The target was a bacterial zinc ribbon domain-containing protein.

Target sequence: MSNAYEAAHGYLKDDFEQTCDNCGAVFRVTVPGQKGHEESEEYYCPECGKEYHVRASNSPSVILIAGRTDGKTNKRG

Starting nanobody (VHH), numbered sequentially along the chain: QLQLVESGGGLVQAGGSMRLSCAASRNIDLPYMGWHRQAPGKQRELVAKIFRGTIDYADSVKGRFTISRDNTKNTVYLQMNSLKVEDTAVYYCAAIPELPYRLYWGQGTQVTVSS

Folding the sequences together gives this model.
């Protein structure tokens, strides 16, 4: 069950956990939900910068939970 | 809190060139700075980004557009060459600070490419 679908029905599902399918980082996405004012909003993996989309009323925020598992680093950027 | 101010848009003939600029209102670490665009009736799409020093372009602009940034001024640029009518859109500057890690958007600047 997608968290974004529940927000569209006035049921507030304002975060979920995601694993990046490019680098394996795990992060929490907090989705601003205002019923009737949502559109496709971009957010990015904090480790590799892969772009994702979710239905939201504003830009989602991201908190890293676990670092990437693909053996690379892009810190110091 | 973070404000982005674009400049440089306007009208240009196909085959021409244009340079966009965007300055961040704060001199803080910005792991992401980039350009997105939205054409009439279409979804907003990534054009070019600099993420922690790594540059990426949309396939549709590779070889024609160049992104660069001046880290001393937290300013990002988009050099657009060989412009096509299909490049007509509102161009938005975007950035992500480390905290909160989320996109902030400029107001957008219109780029219109006439044939």
């Amino acid at each position: 069950m997608s968290n974004a679908y529940e927000a569209a029905h006035g049921y507030l599902k304002d975060d979920f956990e995601q694993t990046c399918d490019n680098c394996g980082a795990v992060f929490r996405v907090t989705v601003p939900g205002q019923k009737g004012h949502e559109e496709s909003e971009e957010y990015y993996c904090p480790e590799c910068g892969k772009e994702y989309h979710v239905r939201a009323s504003n830009s989602p925020s991201v908190i890293l939970i676990a670092g990437r598992t693909d053996g690379k680093t892009n810190k110091r950027g | 809190q973070l404000q982005l101010v674009e400049s440089g848009g306007g009208l240009v003939q196909a085959g021409g060139s244009m340079r966009l600029s965007c300055a961040a209102s704060r001199n803080i670490d910005l792991p992401y700075m980039g350009w997105h665009r939205q054409a009439p009736g279409k979804q907003r799409e990534l054009v070019a980004k600099i993420f922690r020093g790594t540059i990426d372009y949309a396939d549709s602009v590779k070889g024609r557009f160049t992104i660069s940034r001046d880290n001393t001024k937290n300013t990002v640029y988009l050099q657009m060459n060989s412009l096509k009518v299909e490049d007509t859109a509102v161009y938005y500057c975007a950035a992500i600070p480390e905290l909160p890690y989320r996109l902030y958007w400029g107001q957008g600047t219109q780029v219109t490419v006439s044939s």

All structures and effects on binding described here were computed by prediction, not measured in a laboratory.

## Design 1: F51->Y

In the starting nanobody, which served as the first reference, F51 in CDR2 lay against target E47, C48 and G49. Compared with the reference, the binder carrying F51->Y showed a loss of predicted affinity. Tyrosine kept those contacts and added a hydrogen bond to the backbone of target P46, while binder Y101 gained contact with target Y44. The contacts did not explain the loss, although removing water from the new hydroxyl may have cost more than its bond returned.

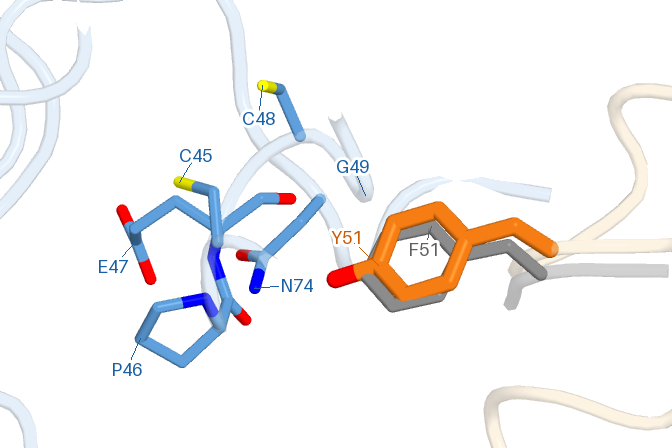
F51->Y, with the old side chain in gray, the new one in orange and target residues C45 to G49 and N74 in blue. Each close-up shows one of several predicted models, with close polar atoms joined by dashes; only those that persist from model to model count as bonds in the text.

## Design 2: L103->V

L103 in CDR3 touched target E42 and Y44, and its backbone formed a hydrogen bond with target S59. For binding to the target, L103->V was predicted to be beneficial, and this design became the reference.

Valine retained the Y44 and S59 contacts but no longer reached E42. Elsewhere, binder Y101 met target Y44, and binder E98 formed a salt bridge with target R76. Less favorably, binder R52 came near the like charge of R76, and binder W105 lost its hydrogen bond to S59. The smaller side chain may have let CDR3 settle more closely around Y44.

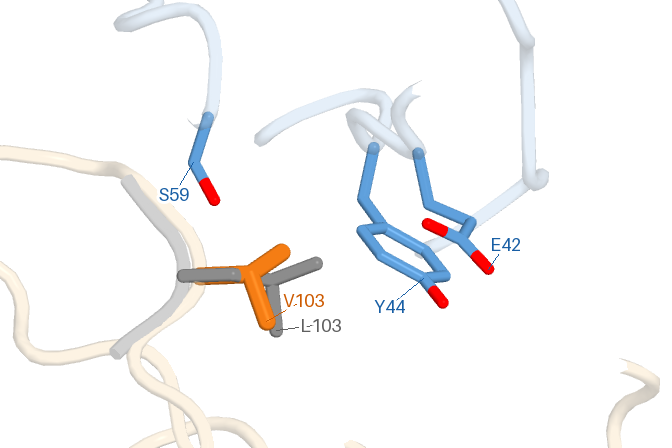
L103->V beside target E42, Y44 and S59.

## Design 3: R102->T

R102 in CDR3 formed a hydrogen bond with target N58 and rested on target S61. Under R102->T, predicted binding was worse, so arginine was kept. Threonine still touched S61 and exchanged the N58 bond for bonds to the backbone of target S59 and P60. Target R76 lost both its salt bridge with binder E98 and its close approach to binder R52. The new hydrogen bonds apparently could not make up for a long, positively charged side chain.

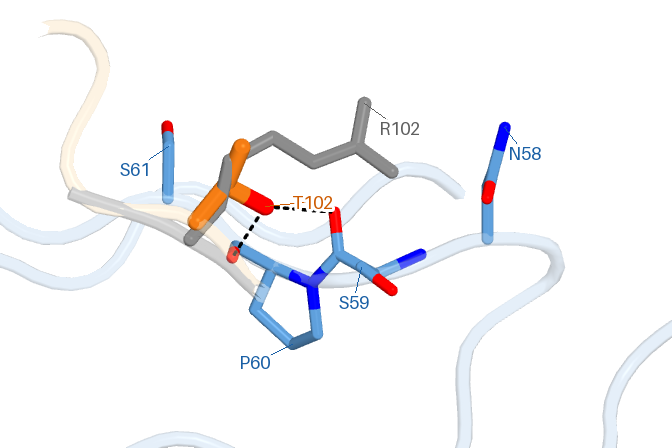
R102->T with target N58, S59, P60 and S61.

## Design 4: R102->V

Valine, a short nonpolar residue, replaced the same binder arginine next to target N58 and S61. Relative to the reference, the binder carrying R102->V lost predicted affinity and was set aside. Valine lay against target S59 and S61 but offered neither a side-chain hydrogen bond nor a charge. A small hydrophobic group was probably a poor match for this polar stretch of the target.

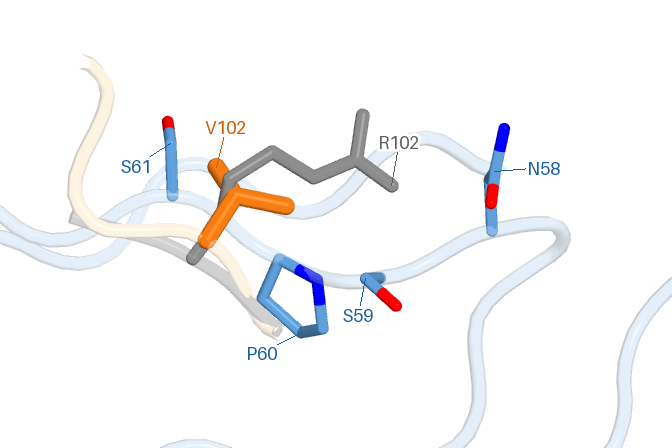
R102->V alongside target residues N58 to S61.

## Design 5: I96->F

I96 in CDR3 sat against the ring of target Y44. In terms of modelled binding, I96->F was strongly detrimental, and the reference stood. The variant could not be placed reliably on the target, so no new contacts could be assigned. Several binder side chains already surrounded Y44, and there may have been no room among them for a larger, rigid ring.

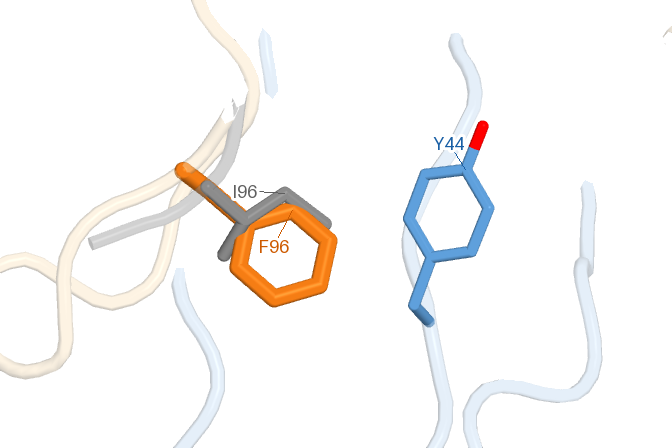
I96->F next to target Y44.

## Design 6: F51->V

Valine replaced the CDR2 ring that covered target E47, C48 and G49. With F51->V, binding was predicted to be far worse, and phenylalanine stayed. No dependable model of the complex emerged. Although hydrophobic, valine was probably too short to cover the turn that the flat phenyl ring had spanned.

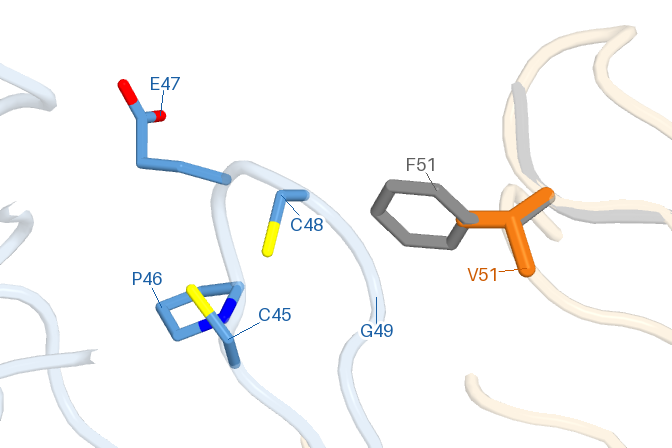
F51->V laid onto the reference pose, with target residues C45 to G49.

## Design 7: F51->P

Proline took the place of binder F51, again opposite target E47 to G49. Against the reference, the binder carrying F51->P showed a large loss of computed affinity and was dropped. Its position on the target was uncertain. Proline removed the aromatic surface and, because it restricts the backbone and lacks an amide hydrogen, may also have distorted CDR2.

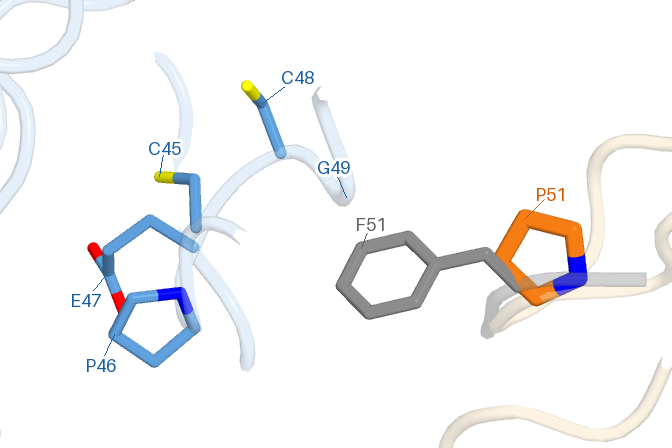
F51->P superimposed on the reference pose near target residues C45 to G49.

## Design 8: R102->E

This substitution reversed the charge of binder R102, the neighbor of target N58 and S61. As far as predicted binding went, R102->E was highly detrimental, and it was not adopted. The prediction gave no trustworthy bound arrangement. The target's binding face carried several glutamates, including E41, E42, E47 and E51, so electrostatic repulsion was a plausible reason why an acid fared worse than either neutral replacement.

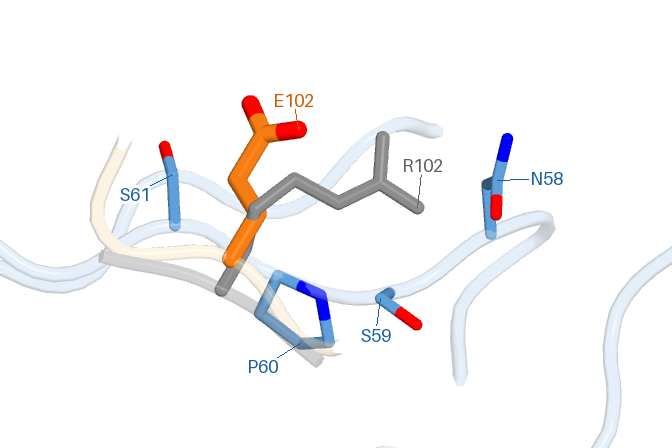
R102->E laid onto the reference pose, with target residues N58 to S61.

## Design 9: K49->N

Binder K49 in CDR2 donated a hydrogen bond to the backbone of target G49. Under K49->N, modelled binding was much worse, leaving the reference unchanged. The complex was too uncertain for its contacts to be read. Asparagine can also donate hydrogen bonds, but it probably fell short of the target backbone, and it lacked lysine's positive charge.

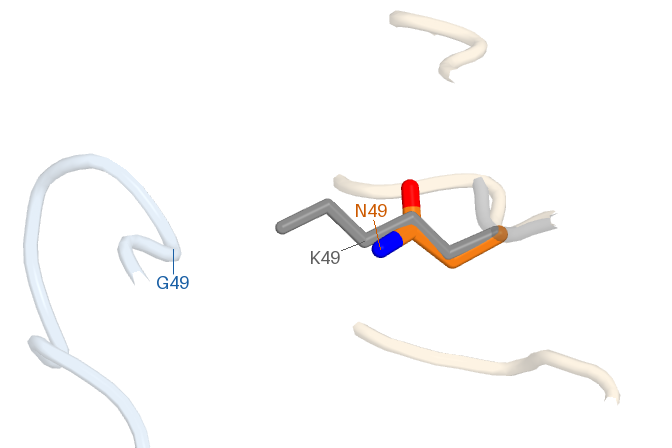
K49->N in the binder, overlaid on the reference pose beside target G49.

## Design 10: K49->S

Serine replaced the same binder lysine that reached the backbone of target G49. In comparison to the reference, the binder carrying K49->S showed a steep fall in predicted affinity, and lysine was retained. Again, no well-defined complex was obtained. Together, the two substitutions suggested that polarity alone was insufficient here, although they did not separate the value of length from that of charge.

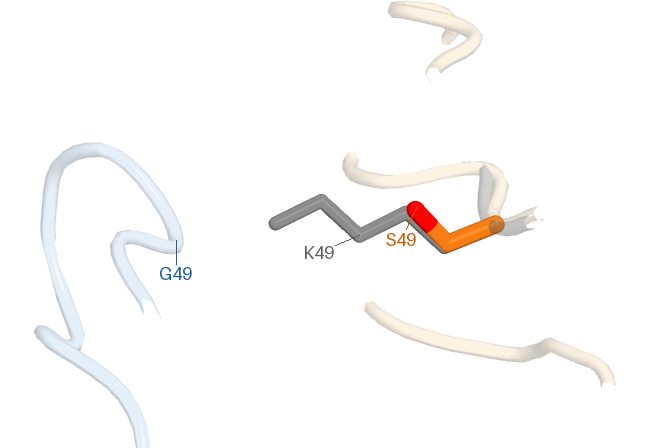
K49->S in the binder, laid onto the reference pose with target G49.

## Design 11: Y101->D

Y101 in CDR3 nestled against target Y44, P46 and V62, and shared a backbone-to-backbone hydrogen bond with V62. For target binding, Y101->D was computed to be severely detrimental and was not carried forward. The binder had no reliable placement. Aspartate presumably gave up the ring's broad packing while bringing a charge into a largely nonpolar patch.

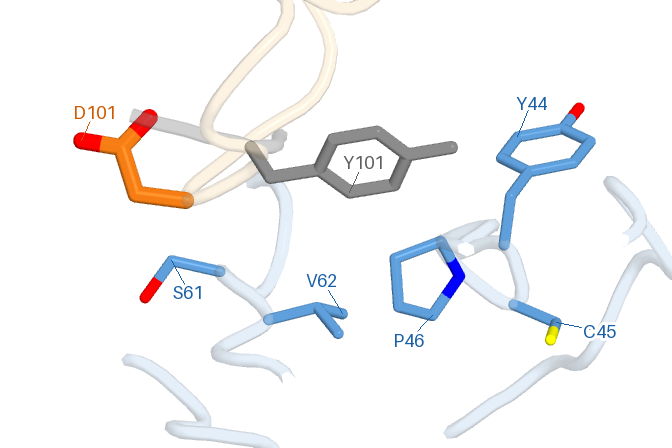
Y101->D superimposed on the reference pose, with target Y44, C45, P46, S61 and V62.

## Design 12: Y101->F

This substitution removed only the hydroxyl from binder Y101, whose ring touched target Y44, P46 and V62. Under Y101->F, predicted binding was better, and the design carrying L103->V/Y101->F became the reference. Phenylalanine preserved all of this packing and the backbone bond to V62, so the contacts alone did not account for the gain. A less polar ring may have been easier to bury in this patch, where the hydroxyl had made no hydrogen bond to the target.

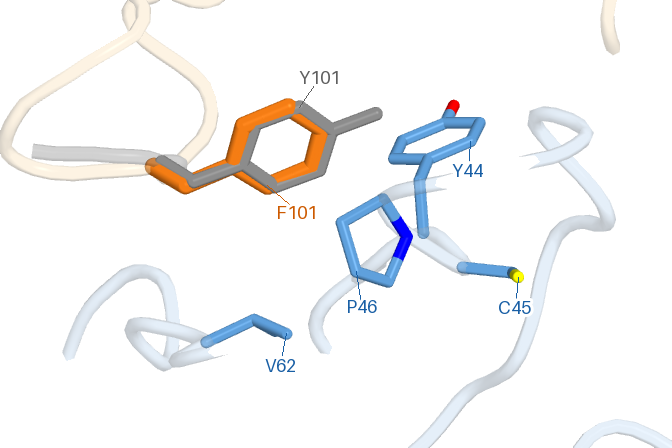
Y101->F among target Y44, C45, P46 and V62.

## Design 13: F101->I

Isoleucine replaced the binder's newly adopted F101, which lay on target Y44, P46 and V62. Compared with the reference, the binder carrying F101->I showed a large drop in expected affinity, so phenylalanine remained. No bound geometry could be assigned with confidence. Hydrophobicity alone appeared insufficient, and a flat ring probably bridged these target residues in a way that a shorter, branched side chain could not.

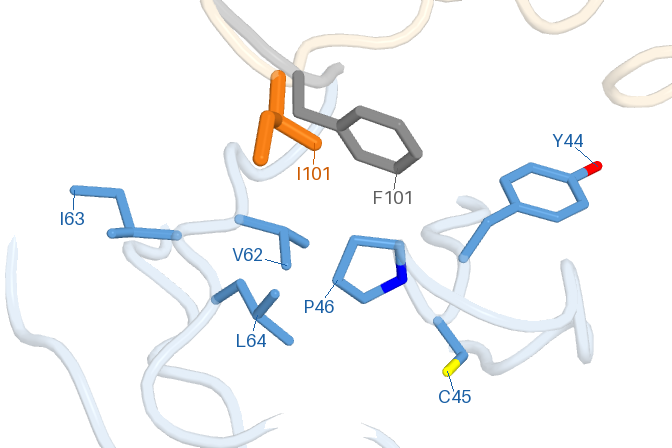
F101->I laid onto the reference pose, with target Y44 to P46 and V62 to L64.

## Design 14: R102->K

Lysine conserved the positive charge of binder R102, which bonded to target N58 and touched target S61. As far as predicted binding went, R102->K was about neutral, and the reference kept its arginine. Lysine maintained the S61 contact without the N58 hydrogen bond. Taken with the threonine, valine and glutamate variants, this suggested that a long, positively charged side chain mattered more than that particular bond.

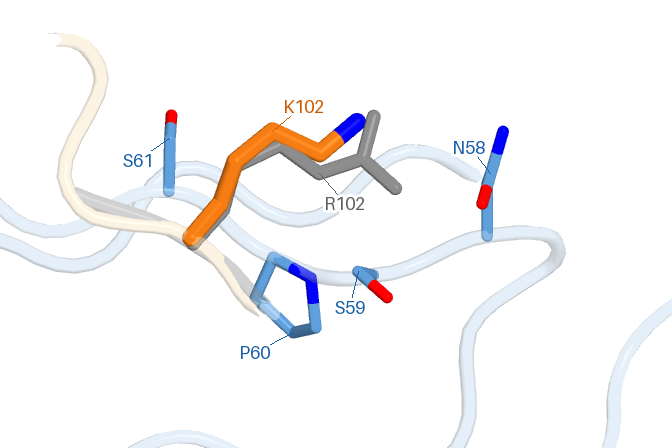
R102->K beside target residues N58 to S61.

## Design 15: Y32->E

In the reference, Y32 in CDR1 leaned against target Y44. With Y32->E, computed binding was far worse, and the substitution was discarded. The model did not settle on a credible complex. Glutamate likely supplied too little nonpolar surface for the Y44 ring while adding negative charge near an already acidic face.

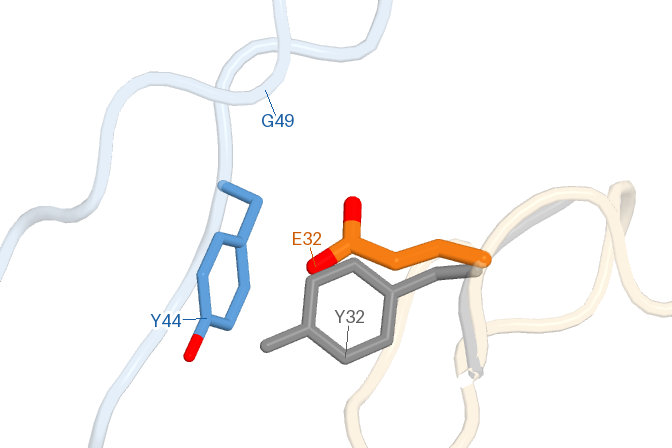
Y32->E overlaid on the reference pose, with target Y44 and G49.

## Design 16: Y32->M

Methionine replaced the same CDR1 tyrosine that contacted target Y44. Relative to the reference, the binder carrying Y32->M showed a gain in predicted affinity and became the new reference. Methionine kept the contact with Y44, and binder K49 now touched that residue too, while binder R102 lost its contact with target S61. A flexible, nonpolar side chain may have fitted around Y44 more easily and left room for the lysine.

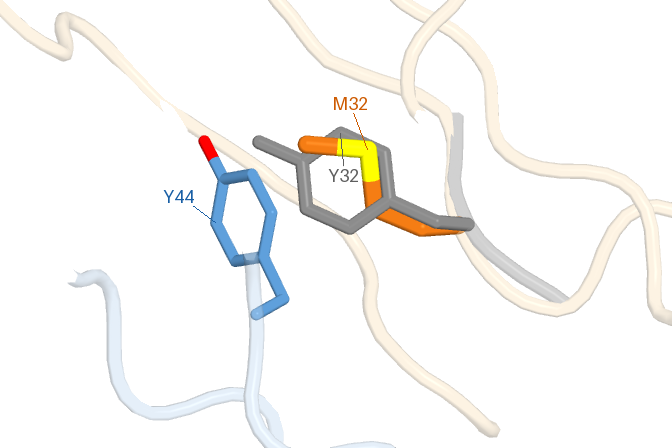
Y32->M next to target Y44.

## Final design and interface preferences

The best design overall was design 16, which carried Y32->M/Y101->F/L103->V. It was predicted to bind far better than the starting nanobody, and its interface was modelled with confidence.

Final sequence: QLQLVESGGGLVQAGGSMRLSCAASRNIDLPMMGWHRQAPGKQRELVAKIFRGTIDYADSVKGRFTISRDNTKNTVYLQMNSLKVEDTAVYYCAAIPELPFRVYWGQGTQVTVSS

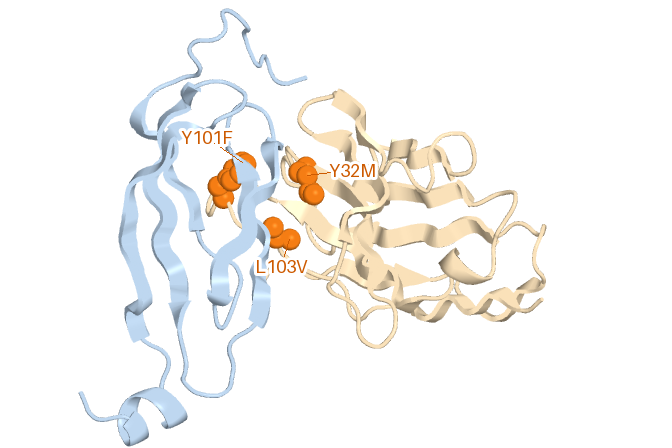
The final complex, with the target in pale blue, the binder in pale orange and the side chains from Y32->M/Y101->F/L103->V as orange spheres.

The predictions favored a close-fitting, mostly nonpolar enclosure of target Y44 by binder M32, I96, F101 and V103. Shape appeared to matter at each position. Methionine was preferred to tyrosine at 32, isoleucine to phenylalanine at 96 and valine to leucine at 103. Position 101 called for an aromatic ring, best without a hydroxyl, which also covered target P46 and V62.

Beside this core, the predictions favored phenylalanine at binder position 51, lying across target P46 to G49. They also favored long, positively charged side chains at two binder positions: lysine at 49, reaching the backbone of target G49, and arginine or lysine at 102.

Other contacts in the final model were not tested by substitution. In the binder framework, H36 formed hydrogen bonds with target Y44 and E51, R44 made salt bridges with target E41 and E42, and W105 rested on target E42. Binder R52 bonded to the backbone of target P46 and touched target N74.

The predictions most strongly disfavored acidic residues at binder positions 32, 101 and 102, loss of the ring at 51 or 101, a bulky ring at 96 and short polar residues at 49. Extra hydrogen bonds were not a reliable guide, since tyrosine at 51 and threonine at 102 each made new ones and still lowered predicted affinity.